User: The target is a DUF2635 domain-containing protein from Pseudomonas: MRIYPSPGLLVRDPVKRDFLPELGREVPDGDIYWSRQLNSNDVTLDPPAPEASVPAKVEKTKAIEGSDRQ

The starting antibody Fv, numbered sequentially along each chain, is: VH: QVQLVQSGPEVKKPGASVKVSCKASGYTISENVSSWVRQAPGQGLEWLGWIYSGYGMTNYAQKFQGRVTMTTDTSTSTASMELRSLRSDDTAVYYCARVILIDRPYSGSLVLTGFDPWGQGTLVTVSS VL: DIQMTQSPVSLSASVGDRVTITCRASQSVRNFLNWYQQKPGRAPKLLIYYASNLQTGGPSRFSGRGSETEFSLTISSLQPEDFATYYCQQTGSSPWTFGQGTKLEIK

Co-folded model of the target and the binder:
Amino acid sequence: MRIYPSPGLLVRDPVKRDFLPELGREVPDGDIYWSRQLNSNDVTLDPPAPEASVPAKVEKTKAIEGSDRQ
Amino acid sequence: QVQLVQSGPEVKKPGASVKVSCKASGYTISENVSSWVRQAPGQGLEWLGWIYSGYGMTNYAQKFQGRVTMTTDTSTSTASMELRSLRSDDTAVYYCARVILIDRPYSGSLVLTGFDPWGQGTLVTVSS
Amino acid sequence: DIQMTQSPVSLSASVGDRVTITCRASQSVRNFLNWYQQKPGRAPKLLIYYASNLQTGGPSRFSGRGSETEFSLTISSLQPEDFATYYCQQTGSSPWTFGQGTKLEIK
Repeated sequence: MRIYPSPGLLVRDPVKRDFLPELGREVPDGDIYWSRQLNSNDVTLDPPAPEASVPAKVEKTKAIEGSDRQ
Repeated sequence: QVQLVQSGPEVKKPGASVKVSCKASGYTISENVSSWVRQAPGQGLEWLGWIYSGYGMTNYAQKFQGRVTMTTDTSTSTASMELRSLRSDDTAVYYCARVILIDRPYSGSLVLTGFDPWGQGTLVTVSS
Repeated sequence: DIQMTQSPVSLSASVGDRVTITCRASQSVRNFLNWYQQKPGRAPKLLIYYASNLQTGGPSRFSGRGSETEFSLTISSLQPEDFATYYCQQTGSSPWTFGQGTKLEIK
């Protein structure tokens, strides 16, 4: 199943140790952690509205990292 | 104790770029979310975007996508916002702010909510 | 974009009055709603975050209520220092948007 973060939230992925990307991530059907997030409405099966966006660039410096993807 | 101090006012011509900096004290900038907001003279507040540099994440308002870049430098405790291809309607006071994070312990989610503190603001004037 | 509409746009009130300002979202923002106070020439100051949480050090006369699309800020007994412009802000959907402001003036 493909899951998306519900609007207004940054949802942790405990396996990848990151946040669920806005365009979603494929996860195993019946996964206990992600099923709990679906039940709490922290994630959704509904994809975000289509976007006609230009990819954002994030400048990295030695001590920081910023990234934005369409 | 927590404080944001911004760089001084700027006067620019149309087509130029401006970089506004914001020095944080009392917290670790890479472990926090910094956001930028502007206010044109006599007008309301307009959000530009946020940066969460510890996770390499940014979110730019679509209106500024392609014109704005947000960065942080942990060694100097500084957030920066660069706005390119300036035009006269970019004249505003630019604010940086820290976004309050509410950690939901059992859900694994963070809620991005109110802004506190704010920097003092940086006037950017764009005129020919 | 989620539009945030404040009511009233301006009002006059006397010290000691109870004042309520409303904020309506064009779509649900759950509890992701904040309130700010701004005085002329100053940065905004956070009063309420996450719909109803009073910011640390904020006066207890301020309270926030609401969820989804309808929110209110209440000042239970207006003080001289409360004359300012008030903004609501949603953080439930990008782009994050502010209401147009409510100017509170002394009567």

All structures and outcomes here are computed, and none has experimental support.

The first step is H:Leu110Glu, in heavy-chain CDR-H3. The leucine lies against target Arg12 and Phe19, and its backbone hydrogen-bonds to that of target Leu10. What happens?

Advisor: The modelled interface deteriorates, so the starting design remains the parent, the best so far. In a shifted pose, the glutamate keeps the backbone bond and Phe19 contact and forms a salt bridge with Arg12. That bridge probably cannot repay the cost of putting a charge beside an aromatic ring.

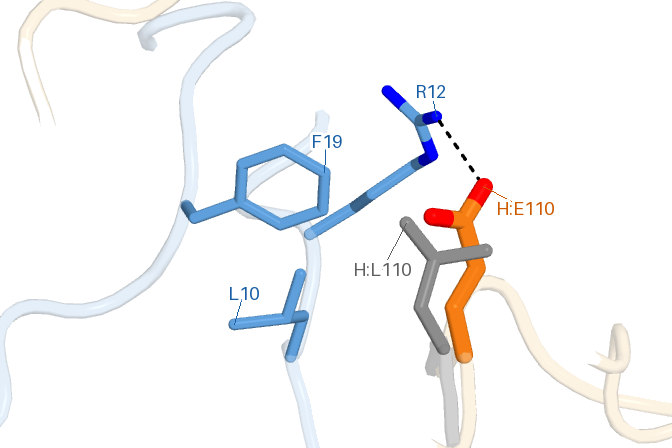
H:Leu110Glu near Leu10, Arg12 and Phe19, with the old side chain gray, the new one orange and the target blue. Dashes in these pictures mark polar contacts in a single prediction; some don't hold up in repeat predictions, and the text doesn't count them.

User: What about L:Phe32Met, in light-chain CDR-L1, where the ring rests against target Gly8 and Leu9?

Advisor: Predicted affinity is higher, and this becomes the parent. Methionine touches the same residues, but the pose shifts. H:Arg104, H:Leu112 and L:Arg30 gain hydrogen bonds to the backbone of target Ser40, Gly8 and Pro7, respectively, while backbone pairings of H:Gly108 with Arg12 and L:Gly92 with Gly8 disappear. A flexible hydrophobic side chain may let this loop settle more comfortably.

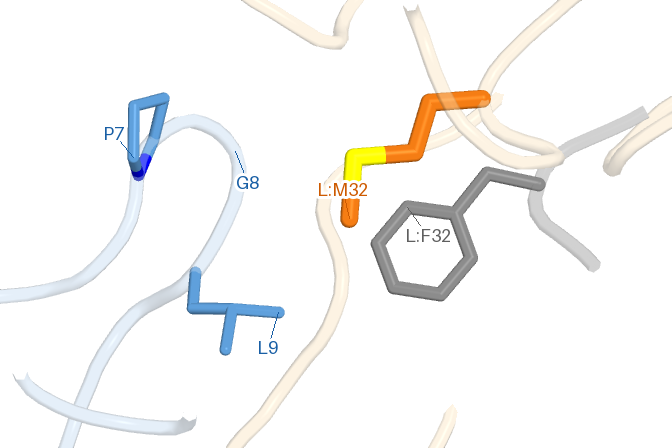
L:Phe32Met beside target Pro7, Gly8 and Leu9.

User: Next come H:Trp50Glu and L:Met32Ser. The CDR-H2 tryptophan contacts target Leu10, and the methionine covers Gly8 and Leu9. How do they fare?

Advisor: The pair is expected to hurt and is dropped. Glutamate has no lasting target contact, and serine only grazes Pro7 and Gly8. H:Leu101 reaches Leu10 and L:Arg30 moves its hydrogen bond to target Ser6, but these apparently cannot make up for two lost hydrophobic side chains. Either mutation could be responsible.

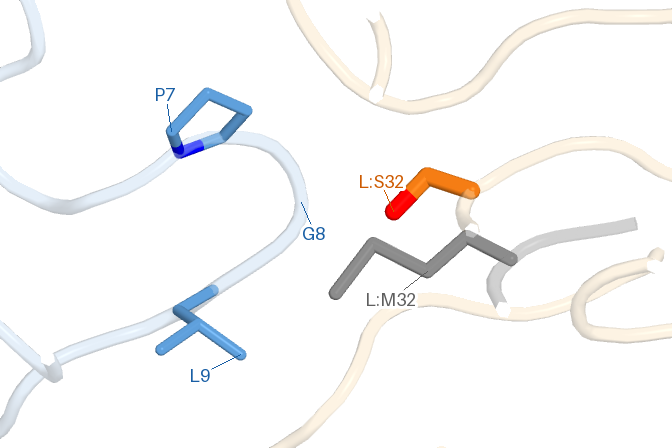
L:Met32Ser with target Pro7, Gly8 and Leu9.

User: And H:Val33Ile with H:Gly108Thr? The CDR-H1 valine has no stable contact, while the CDR-H3 glycine's backbone hydrogen-bonds to target Arg12.

Advisor: The modelled interface improves, and both carry forward. Threonine keeps the Arg12 bond and adds one to Tyr33 in a target helix, while isoleucine brushes Leu10. H:Leu101 also meets Leu10, though H:Arg104 loses its Ser40 bond and its snug fit against Asp42. The added hydrogen bond and extra cover for Leu10 are both plausible causes.

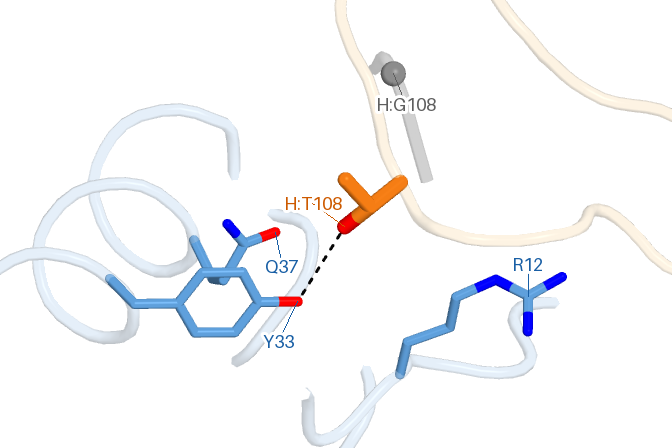
H:Gly108Thr near target Arg12, Tyr33 and Gln37.

User: In CDR-H3, H:Arg104 forms a salt bridge with target Asp42, and H:Val111 sits against Leu9. What do H:Arg104Lys and H:Val111Ile do?

Advisor: This design is more likely to bind, by the model, and takes over as parent. Lysine preserves the bridge and nestles against Leu9 and Asp42, isoleucine stays on Leu9, and H:Leu110 gains contact with Leu10. Closer hydrophobic packing with the charge pair intact may explain the gain, which belongs to the two mutations together.

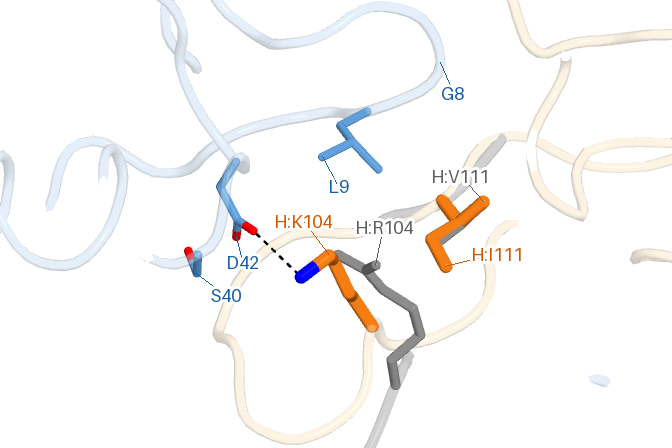
H:Arg104Lys and H:Val111Ile among target Gly8, Leu9, Ser40 and Asp42.

User: H:Ile100, also in CDR-H3, touches Gln70 at the end of the target chain. How does H:Ile100Leu compare?

Advisor: Predicted affinity is about the same, and the parent stays. Leucine has no persistent target contact, which suggests that this touch on the tail is worth little.

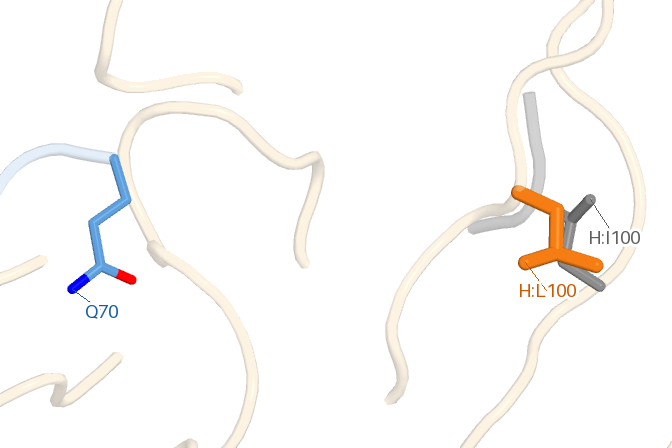
H:Ile100Leu and target Gln70.

User: What about H:Ser53Thr, at a CDR-H2 position with no regular target contact?

Advisor: The model sees little difference, so serine is retained. Threonine finds no partner either, and the pose shifts enough to separate the H:Leu110 side chain from target Leu10, apparently at little cost.

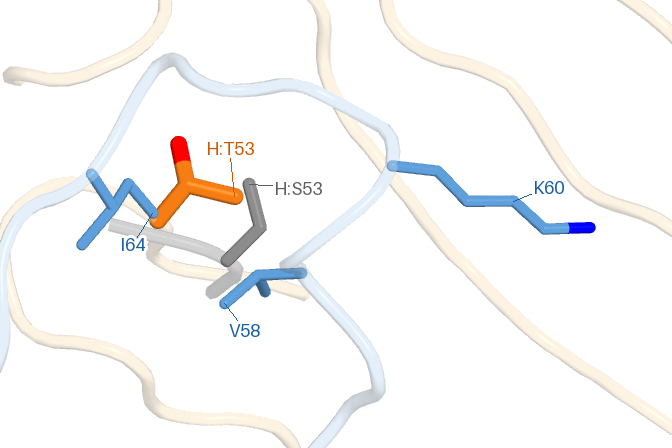
H:Ser53Thr with target Val58, Lys60 and Ile64.

User: L:Ser93 in CDR-L3 just skims target Pro7. What comes of L:Ser93Asp?

Advisor: The modelled interface is essentially as good as before, and the mutation is not kept. Aspartate makes fuller contact with Pro7 but forms no salt bridge, so its charge seems to bring nothing useful.

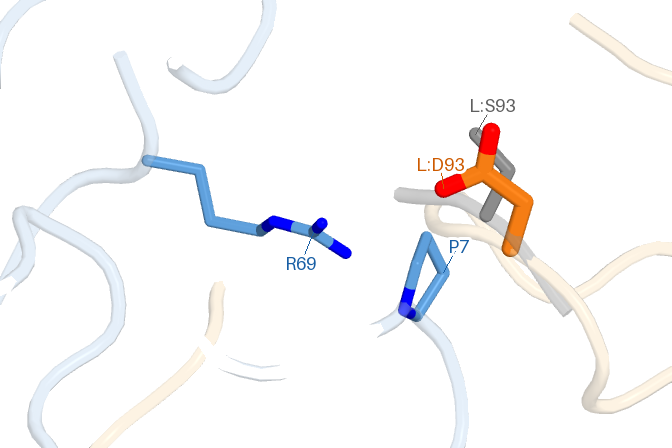
L:Ser93Asp with target Pro7 and Arg69.

User: In the parent, H:Tyr55 of CDR-H2 contacts target Asp18, Phe19, Ala63 and Ile64, and hydrogen-bonds to the Ile64 backbone. What does H:Tyr55Ile do?

Advisor: Predicted affinity is lower, so tyrosine stays. Isoleucine reaches only Phe19. H:Tyr52 and H:Met57 also lose Phe19, and H:Leu110 loses its side-chain contact with Leu10. The broad ring and its hydroxyl probably link two stretches of the target and support the cluster around Phe19, which a shorter aliphatic side chain cannot do.

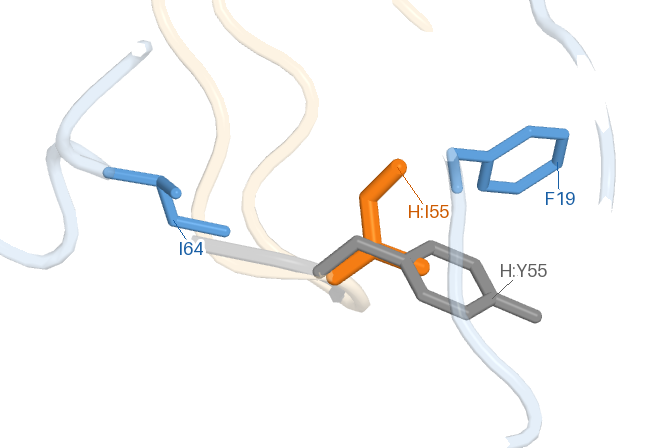
H:Tyr55Ile beside target Phe19 and Ile64.

User: The next step pairs H:Ser30Gly and H:Ile33Leu in CDR-H1. The serine makes no consistent contact, and the isoleucine lightly touches target Leu10. What is the result?

Advisor: The design is about as likely to bind, by the model, and the parent stands. Glycine stays clear of the target, leucine grazes Leu10 much as isoleucine does, and H:Leu110 again loses its packing there. Both positions seem peripheral enough to tolerate these changes.

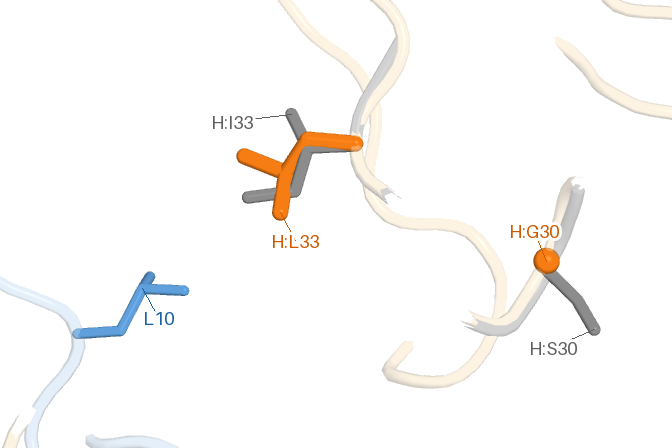
H:Ser30Gly and H:Ile33Leu with target Leu10.

User: And H:Thr58Ile with L:Gln55Asn? The CDR-H2 threonine has no settled contact, and the CDR-L2 glutamine brushes target Gln70.

Advisor: They are expected neither to help nor to hurt appreciably, and are left behind. Neither new residue engages the target, and the faint Gln70 contact appears dispensable.

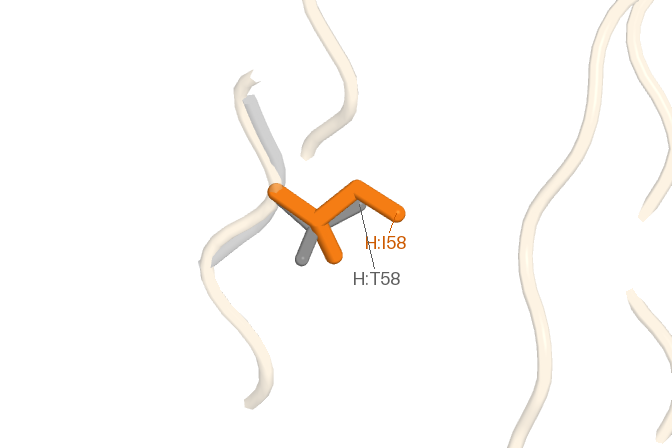
H:Thr58Ile, with no target residue close enough to be drawn.

User: Back in CDR-H3, H:Ser109 lies against target Val11 and hydrogen-bonds to Asp42. H:Leu110 pairs with the Leu10 backbone and contacts Leu10 and Phe19. What about H:Ser109Gly with H:Leu110Ile?

Advisor: The modelled interface deteriorates sharply, and both are discarded. Glycine loses the Asp42 bond and only skims its neighbours. Isoleucine keeps the backbone pairing and Phe19 but exchanges Leu10 packing for Arg12. H:Thr108 rearranges against Arg12 and Tyr33, while H:Leu101 loses Leu10 and H:Leu112 loosens against Gly8. Removing a hydroxyl anchor and adding a branch next to the backbone may unsettle the whole loop, though the two effects cannot be separated.

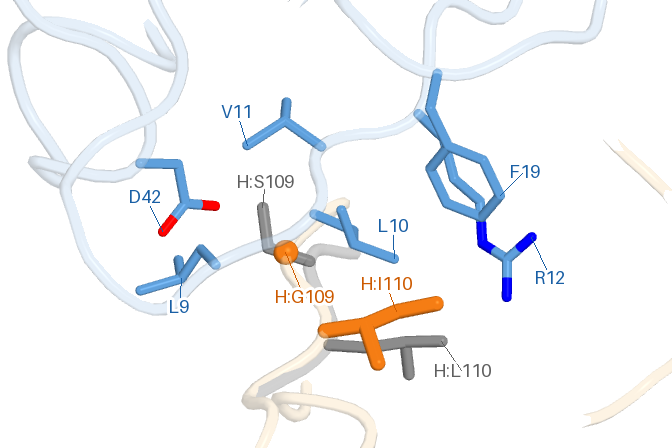
H:Ser109Gly and H:Leu110Ile with target Leu9, Leu10, Val11, Arg12, Phe19 and Asp42.

User: H:Leu101 rests on target Leu10, and H:Asp116, near the end of CDR-H3, has no lasting contact. How do H:Leu101Ala and H:Asp116Phe fare?

Advisor: They make binding less likely, by the model, so the parent is unchanged. The antibody adopts a different pose, with neither new residue holding the target. Alanine may be too short to cover Leu10, or replacing the aspartate may disturb the loop's base.

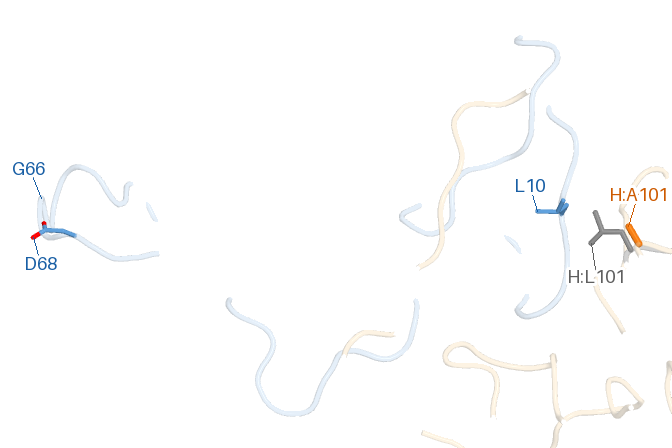
H:Leu101Ala with target Leu10, Gly66 and Asp68.

User: What about H:Leu101Phe with L:Ser93Arg, again starting from leucine on target Leu10 and serine grazing Pro7?

Advisor: This combination is expected to hurt and is not adopted. Phenylalanine keeps Leu10 and reaches Arg69, and arginine leans on Pro7. However, H:Leu112 loses its packing against Gly8, and L:Met32 loses Leu9. The added bulk at either site may displace these more central contacts.

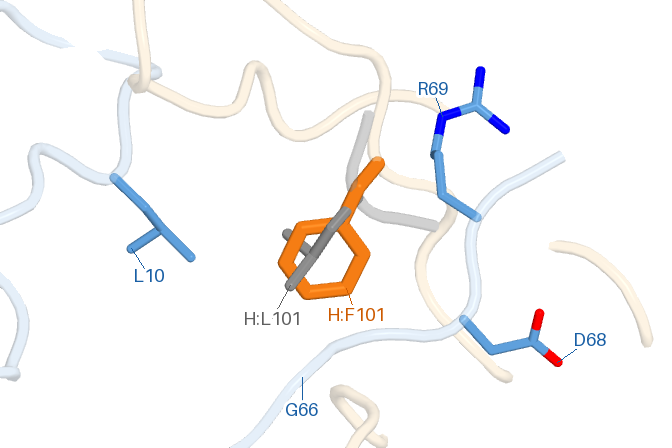
H:Leu101Phe with target Leu10, Gly66, Asp68 and Arg69.

User: H:Ile102 in CDR-H3 touches target Gln70, and H:Leu110 has its backbone bond to Leu10 and its contacts with Leu10 and Phe19. What follows from H:Ile102Tyr and H:Leu110Met?

Advisor: Predicted affinity falls, and the parent is kept. Tyrosine loses Gln70, while methionine preserves all the leucine's partners in a shifted pose. Other Gln70 contacts seem cheap to lose, so the contacts do not clearly explain this decline.

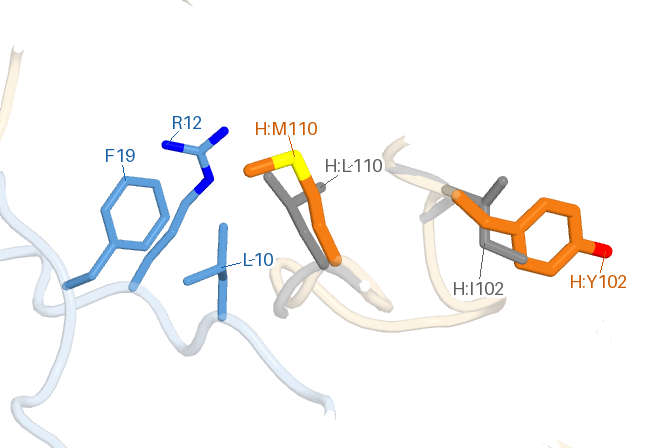
H:Ile102Tyr and H:Leu110Met with target Leu10, Arg12 and Phe19.

User: Which design is best overall?

Advisor: It is the one carrying L:Phe32Met, H:Val33Ile, H:Gly108Thr, H:Arg104Lys and H:Val111Ile. Its interface is modelled with confidence, and its predicted affinity is far higher than at the start.

Its sequence is: VH: QVQLVQSGPEVKKPGASVKVSCKASGYTISENISSWVRQAPGQGLEWLGWIYSGYGMTNYAQKFQGRVTMTTDTSTSTASMELRSLRSDDTAVYYCARVILIDKPYSTSLILTGFDPWGQGTLVTVSS VL: DIQMTQSPVSLSASVGDRVTITCRASQSVRNMLNWYQQKPGRAPKLLIYYASNLQTGGPSRFSGRGSETEFSLTISSLQPEDFATYYCQQTGSSPWTFGQGTKLEIK

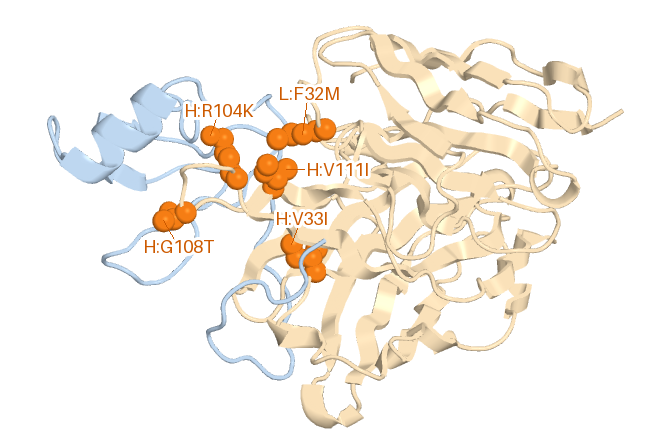
The final complex, with the target pale blue, the binder pale orange and side chains that differ from the start as orange spheres.

User: What does this target want from a binder?

Advisor: The predictions favor a close fit along the target loop from Pro7 to Arg12. H:Leu110 and H:Leu112 pair with its backbone, while medium-sized hydrophobic side chains cover it: L:Met32 and H:Ile111 on Leu9, and H:Leu101, H:Leu110 and H:Leu112 on Leu10. Target Phe19 suits a nonpolar and aromatic surround of H:Tyr52, H:Tyr55, H:Met57 and H:Leu110, with H:Tyr55 also bonding to the Ile64 backbone.

Beside these patches, the favored design offers target Asp42 a positive charge from H:Lys104 and hydroxyls from H:Ser107 and H:Ser109, and gives Tyr33 a hydrogen bond from H:Thr108. H:Arg98 and H:Asp103 form salt bridges with Asp68 and Arg69, though their worth is untested.

The predictions argue against a negative charge at H:110 and against trading H:Tyr55 for a smaller aliphatic residue. With less certainty, because the mutations come in pairs, they discourage removing the H:Ser109 hydroxyl, resizing H:Leu101, or putting polar residues at H:50 and L:32. Modest changes at the periphery make little predicted difference, and an added contact is a poor bargain if it loosens the fit around the target's Leu9, Leu10 and Phe19.